# Side-chain replacements in a minibinder against a Mu transposase domain-containing protein

The target is a Mu transposase domain-containing protein from Bacillaceae.

Target sequence: MNKTSLITVETNQYSVPCSYVGQAVWAKIFVDRVIVVAQNQVIAEHPRSYERNQMITHLDHYLEAFIKKPRAIRDAHAFQSSDIPDVFRRFHRKMREQEGAAGDRKFIRLLLFIGKSVWKH

Starting binder: MSKIDTIYVYFSPDDSIYVFRYNKKTKKWIKKFSLYYDKNGKYKFIEYTDDKPVEPPPFKKIVKAQ

Folding the sequences together gives this model.
Amino acid sequence: MNKTSLITVETNQYSVPCSYVGQAVWAKIFVDRVIVVAQNQVIAEHPRSYERNQMITHLDHYLEAFIKKPRAIRDAHAFQSSDIPDVFRRFHRKMREQEGAAGDRKFIRLLLFIGKSVWKH
Amino acid sequence: MSKIDTIYVYFSPDDSIYVFRYNKKTKKWIKKFSLYYDKNGKYKFIEYTDDKPVEPPPFKKIVKAQ
């Protein structure tokens, strides 16, 4: 696993939780999904893409890392590509405008508290 | 926070967001976050720490989180 919390399967990259950076992980590749395992635990699951050169990420894999560098969420692929409802994006912009990095941190704490079900189908 | 607590997110019609915690053992709803516009149109973010019970939120457009 590389330092950006991504694994490569063919031409595509799939995210894993940032806490596993530097650890040995195993990809199980199925027709419809990619599952990542560490120490006999499933740590990530993604729909498998048959497109080329795609980056498939889950925002919740990066939130703990963003706490340490809150401004990083602004341009992160995992945030920009997430299915988060637009109302959250509008709030983030206002919080950033009013408080800068402190606003980013508050937003990240909110997302950590509510979990991944808000931006999954 | 208890492992049995469920997190609910309410999206109000005026684009406000309210986040609640529900404890299944005590049957209490606790408000945790409010994101809204004040009367002057200024955006507000409030995190609640007092654990004061509140009325159950409307279920319309509420999302169960883990």

Every structure and outcome here is a model's prediction, unverified by measurement.

## Round 1: Val19 to Ile

Q: Is predicted binding worse or better with Val19 to Ile?

A: Worse. On the binder's second strand, Val19 rests against the target's Phe113 and Ile114. The larger Ile also reaches Leu110, and the binder's Arg21 meets Phe113. However, the binder's Val9 and Ala65 leave Ile114, and Ala65 loses its backbone hydrogen bond to the target's Ser117. These losses may outweigh the gains. The starting binder remains the parent, the best design so far.

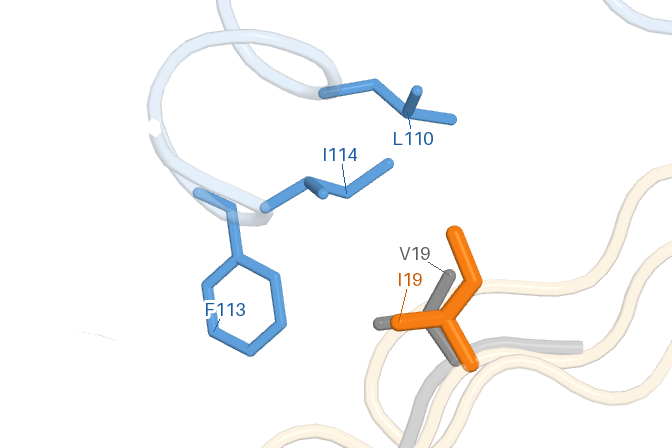
Val19 to Ile beside the target's Leu110, Phe113 and Ile114, with the old side chain gray, the new one orange and target residues blue. The close-ups each come from a single predicted structure, whose polar contacts are dashed; the discussion ignores those that don't recur across predictions.

## Round 2: Ile17 to Leu and Leu35 to Ile

Q: Can you tell me whether binding gets worse or better with Ile17 to Leu plus Leu35 to Ile?

A: Worse, most likely. Ile17, on strand two, touches the target's Val87, Phe88 and Phe91; Leu keeps only Phe91 and adds Leu110. On strand three, Ile35 keeps the target's Phe91 but loses Leu110. The peripheral shifts of round 1 recur. Both replacements preserve size, suggesting that branching matters, though neither can be blamed individually. The parent stays.

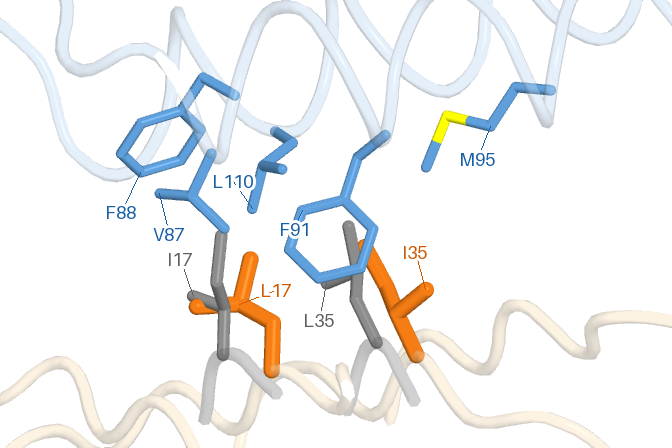
Ile17 to Leu and Leu35 to Ile, with the target's Val87, Phe88, Phe91, Met95 and Leu110.

## Round 3: Phe45 to Leu

Q: Would Phe45 to Leu hurt how this binder sticks to the target?

A: No, it is predicted to help. Phe45, on strand four, lies against the target's Met95, Lys106 and Leu110, whereas Leu only grazes the first two. The binder also loses the Leu35 contact with Leu110 and the Ala65 hydrogen bond. Contacts alone do not explain the gain; perhaps a smaller side chain lets the surfaces settle more comfortably. This design becomes the parent.

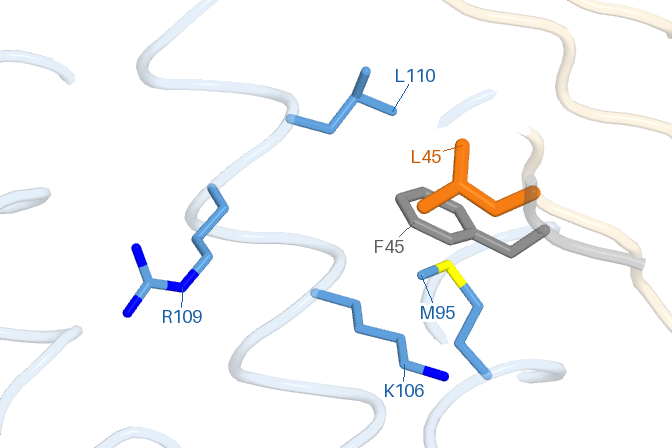
Phe45 to Leu, with the target's Met95, Lys106, Arg109 and Leu110.

## Round 4: Tyr37 to Phe

Q: Does Tyr37 to Phe affect how the binder binds?

A: Not appreciably, in the model. Tyr37, on strand three, sits against the target's Phe91 and Lys94. Phe keeps both and adds Arg90, so the hydroxyl seems dispensable. The parent keeps Tyr.

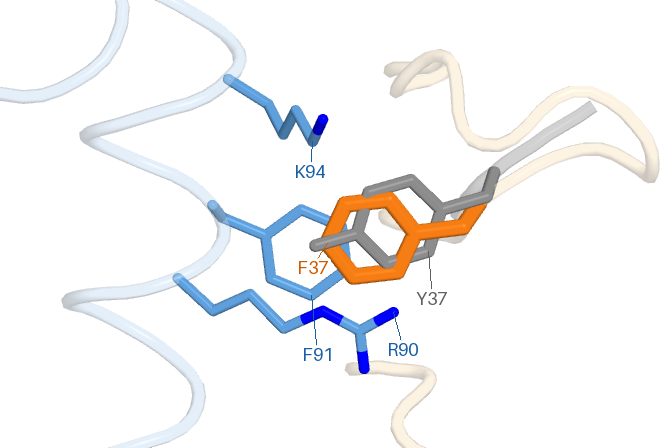
Tyr37 to Phe, with the target's Arg90, Phe91 and Lys94.

## Round 5: Met1 to Phe

Q: Is predicted binding worse or better with Met1 to Phe?

A: Neither; it is about the same. At the binder's N-terminus, neither side chain makes lasting contact with the target, so the added ring presumably has nothing to grip. Met stays.

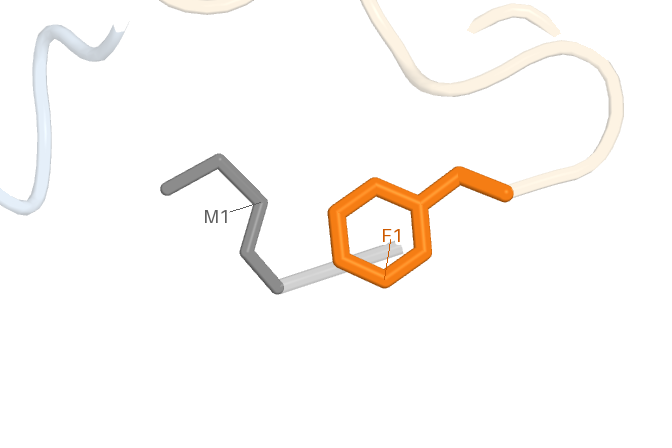
Met1 to Phe, with the old binder overlaid on the new pose and no target residue near enough to draw.

## Round 6: Leu35 to Tyr

Q: Can you tell me whether binding gets worse or better with Leu35 to Tyr?

A: Much worse, most likely. The parent's Leu35 nestles against the target's Phe91. With Tyr, the model finds no reliable bound arrangement, so its contacts cannot be read. A bulky, rigid ring may not fit here. Leu stays.

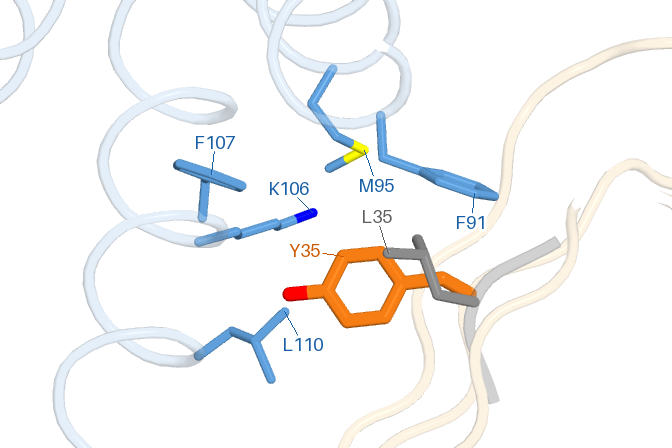
Leu35 to Tyr, with the target's Phe91, Met95, Lys106, Phe107 and Leu110.

## Round 7: Gln66 to Ser

Q: Would Gln66 to Ser hurt binding?

A: No, the model expects no real effect. The binder's last residue brushes the target's Ile114, Gly115 and Lys116 as Gln, and Ser117 as Ser. Such glancing contacts probably contribute little. The parent is unchanged.

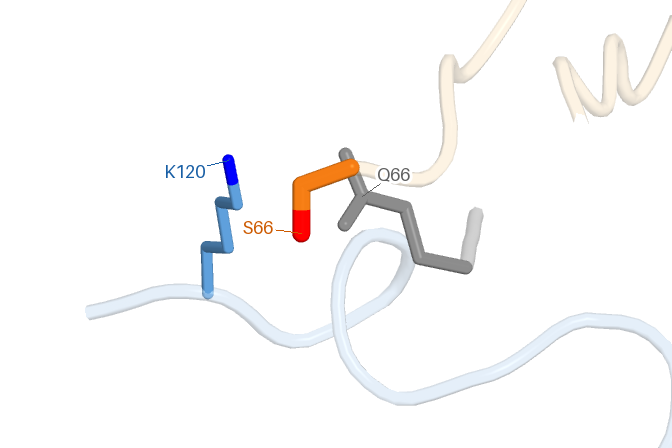
Gln66 to Ser near the target's Lys120, with the old binder overlaid on the new pose.

## Round 8: Tyr43 to Asn and Ala65 to Arg

Q: Do Tyr43 to Asn and Ala65 to Arg together affect binding?

A: They seem to: predicted binding weakens sharply. Tyr43, on strand four, spans the target's Phe91, Lys94, Met95, Gln98 and Glu99, with a backbone hydrogen bond to Gln98 and another hydrogen bond to Glu99. The shorter Asn retains only Phe91, Lys94 and the backbone bond. In the binder's tail, Arg65 loses Ala's light touch on the target's Ile114.

New contacts from the binder's Leu35 to Leu110 and Leu45 to Met95 evidently do not compensate. The missing ring is a plausible cause, but this round cannot separate the replacements. Neither is kept.

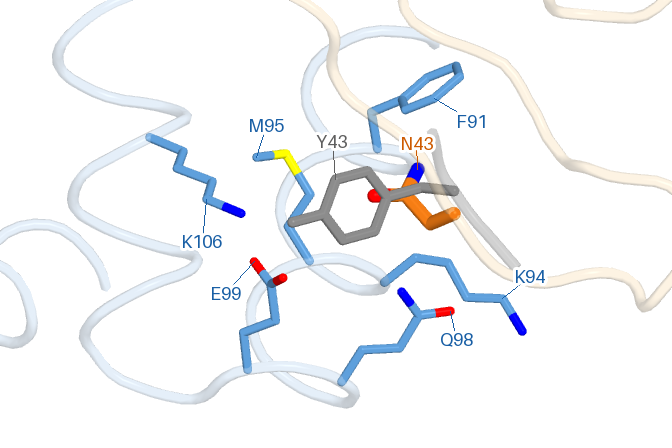
Tyr43 to Asn, with the target's Phe91, Lys94, Met95, Gln98, Glu99 and Lys106.

## Round 9: Lys64 to Thr

Q: Is predicted binding worse or better with Lys64 to Thr?

A: Neither. Lys64, in the tail, only skims the target's Ser117, and Thr makes no lasting contact. There is apparently little to lose. Lys stays.

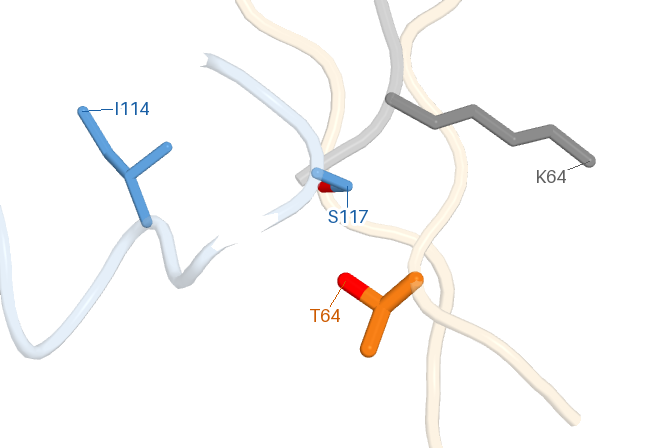
Lys64 to Thr near the target's Ile114 and Ser117, with the old binder overlaid on the new pose.

## Round 10: Phe11 to Tyr and Ile17 to Leu

Q: Can you tell me whether binding gets worse or better with Phe11 to Tyr plus Ile17 to Leu?

A: Worse, most likely. Phe11, on strand one, covers the target's Pro85, Val87 and Phe88; the more polar Tyr holds only Val87. Leu17 again trades Val87 and Phe88 for Leu110.

Elsewhere in the binder, Tyr37 gains a hydrogen bond to the target's Lys94, and Leu45 settles against Met95 and Lys106. But Tyr37 and Tyr43 both leave Phe91, and Tyr43 leaves Met95. Poorer coverage of the target's nonpolar surface may explain the decline, though neither replacement is tested alone. The parent stays.

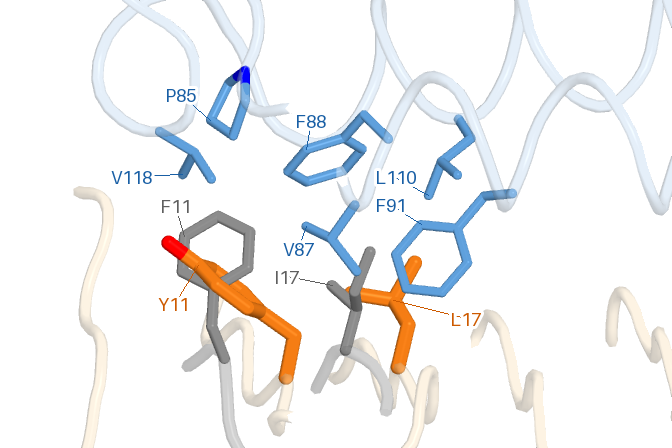
Phe11 to Tyr and Ile17 to Leu, with the target's Pro85, Val87, Phe88, Phe91, Leu110 and Val118.

## Round 11: Tyr43 to Ile

Q: Would Tyr43 to Ile hurt binding?

A: Yes, it is predicted to hurt badly. Ile keeps most of Tyr's contacts, including the backbone bond to the target's Gln98, and the binder's Leu45 gains Met95. What disappears is both the packing and the hydrogen bond with the target's Glu99, which Asn also loses. This suggests that the position needs Tyr's reach, flat ring or hydroxyl, beyond simple greasiness. Tyr stays.

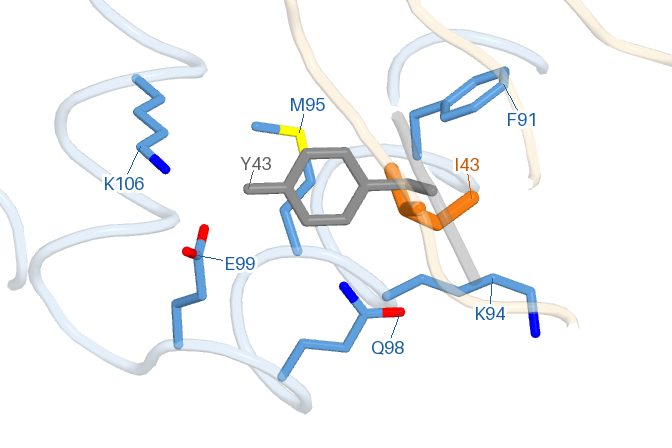
Tyr43 to Ile, with the target's Phe91, Lys94, Met95, Gln98, Glu99 and Lys106.

## Round 12: Ile17 to Trp

Q: Does Ile17 to Trp affect how the binder binds?

A: It seems to: predicted binding is far weaker. Ile fits against the target's Val87, Phe88 and Phe91, while Trp leaves the model unsure how the proteins meet. Given the results with Leu, this site may need both Ile's size and its shape. Ile stays.

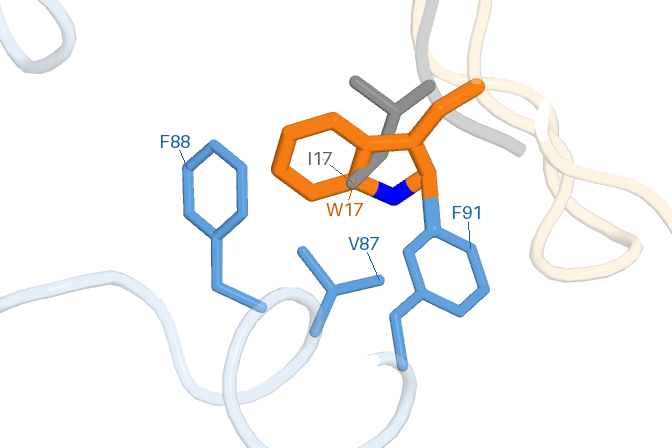
Ile17 to Trp, with the target's Val87, Phe88 and Phe91.

## Round 13: Gln66 to Asp

Q: Is predicted binding worse or better with Gln66 to Asp?

A: Essentially unchanged. Asp gives up Gln's faint contacts with the target's Ile114, Gly115 and Lys116, and its charge finds no stable partner. As with Ser, the terminus seems indifferent. Gln stays.

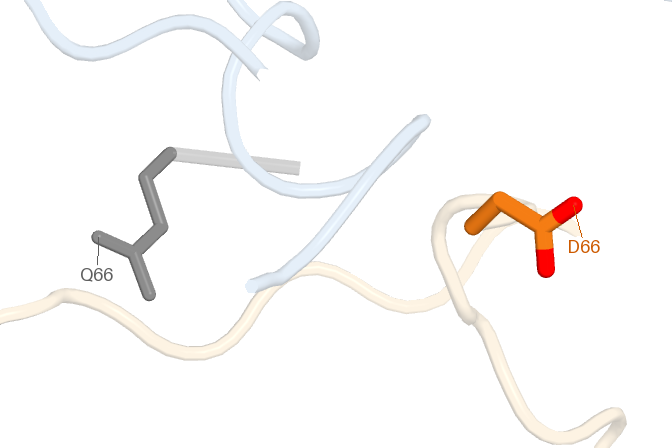
Gln66 to Asp, with the old binder overlaid on the new pose and no target residue close enough to show.

## Round 14: Ala65 to Glu

Q: Can you tell me whether binding gets worse or better with Ala65 to Glu?

A: Most likely neither. Glu loses Ala's slight contact with the target's Ile114 at no evident cost. Arg loses the same contact, which points further toward position 43 as the trouble in round 8. Ala stays.

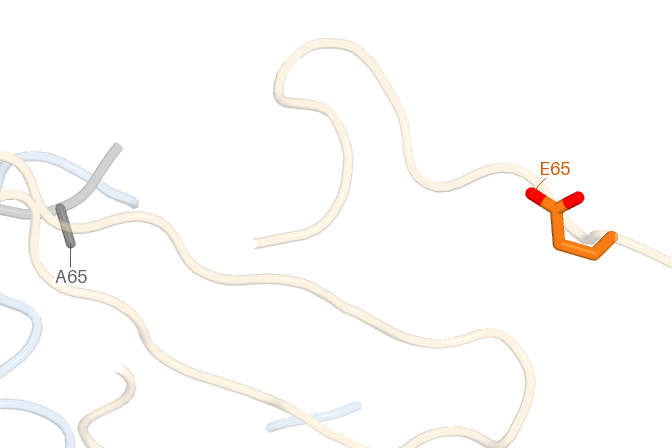
Ala65 to Glu, with the old binder overlaid on the new pose and no target residue in drawing range.

## Round 15: Leu35 to Phe

Q: Would Leu35 to Phe hurt binding?

A: Yes, severely, by prediction. Leu rests on the target's Phe91, but Phe, like Tyr, yields no trustworthy complex. Since Phe has no hydroxyl, the ring's bulk is the likelier problem in both cases. Leu stays.

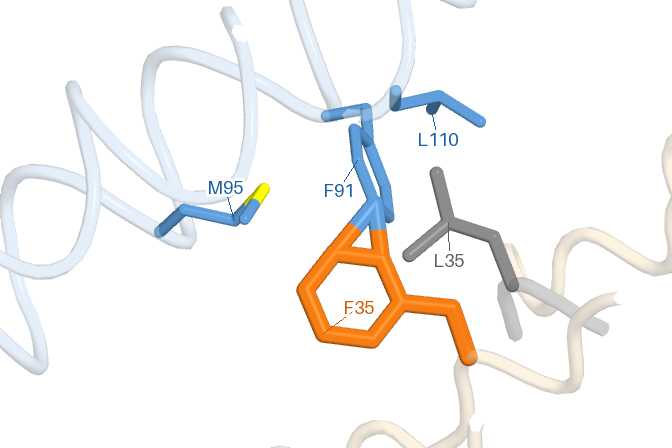
Leu35 to Phe, with the target's Phe91, Met95 and Leu110.

## Round 16: Val19 to Ile and Phe33 to Tyr

Q: Do Val19 to Ile and Phe33 to Tyr together affect binding?

A: They seem to: predicted binding improves. Ile19 again adds the target's Leu110 to Phe113 and Ile114. On strand three, Tyr33 keeps Phe's contacts with Leu110 and Phe113. This time the binder's Val9 holds on to Ile114 and also gains Phe88, so fuller nonpolar packing may be the reason.

Ile19 alone fares worse in round 1, but that design has Phe at both 33 and 45. Tyr33 is never tested alone, so credit belongs to the pair in this parent. Both replacements are kept.

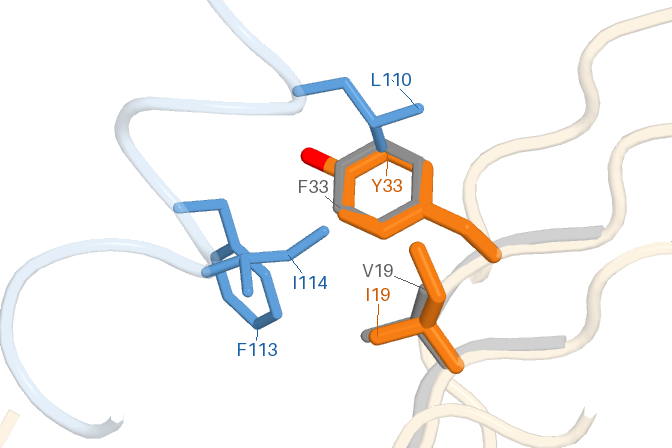
Val19 to Ile and Phe33 to Tyr, with the target's Leu110, Phe113 and Ile114.

## The resulting binder

The best design combines Phe45 to Leu, Val19 to Ile and Phe33 to Tyr. It is predicted to bind far better than the starting binder, with a confidently modelled interface.

Final sequence: MSKIDTIYVYFSPDDSIYIFRYNKKTKKWIKKYSLYYDKNGKYKLIEYTDDKPVEPPPFKKIVKAQ

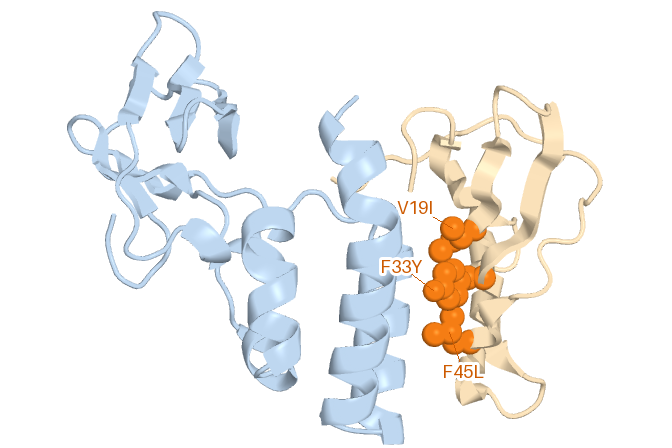
The whole final complex, with the target pale blue, the binder pale orange and the side chains that differ from the start as orange spheres.

## What this target wants

The predictions favor a closely fitted, mostly nonpolar sheet laid across the target's helices. The binder's Phe11 and Ile17 cover the target's Val87 and Phe88, while Ile17, Leu35 and an aromatic ring at 37 gather around Phe91. The binder's Ile7, Val9, and Ile19 paired with Tyr33 cover the patch formed by the target's Leu110, Phe113 and Ile114. Binder position 45 prefers Leu to Phe.

Polar contacts border this core. The binder's Asp15 forms a salt bridge with the target's Arg90, and Tyr43 combines broad packing with hydrogen bonds to Gln98 and Glu99.

The predictions argue against Trp at binder position 17, aromatic rings at 35 and shorter substitutes for Tyr43. They also urge caution with Leu17, Ile35 and Tyr11, each seen only in unfavorable pairs. The single replacements at the binder's ends, positions 1 and 64 to 66, make little predicted difference.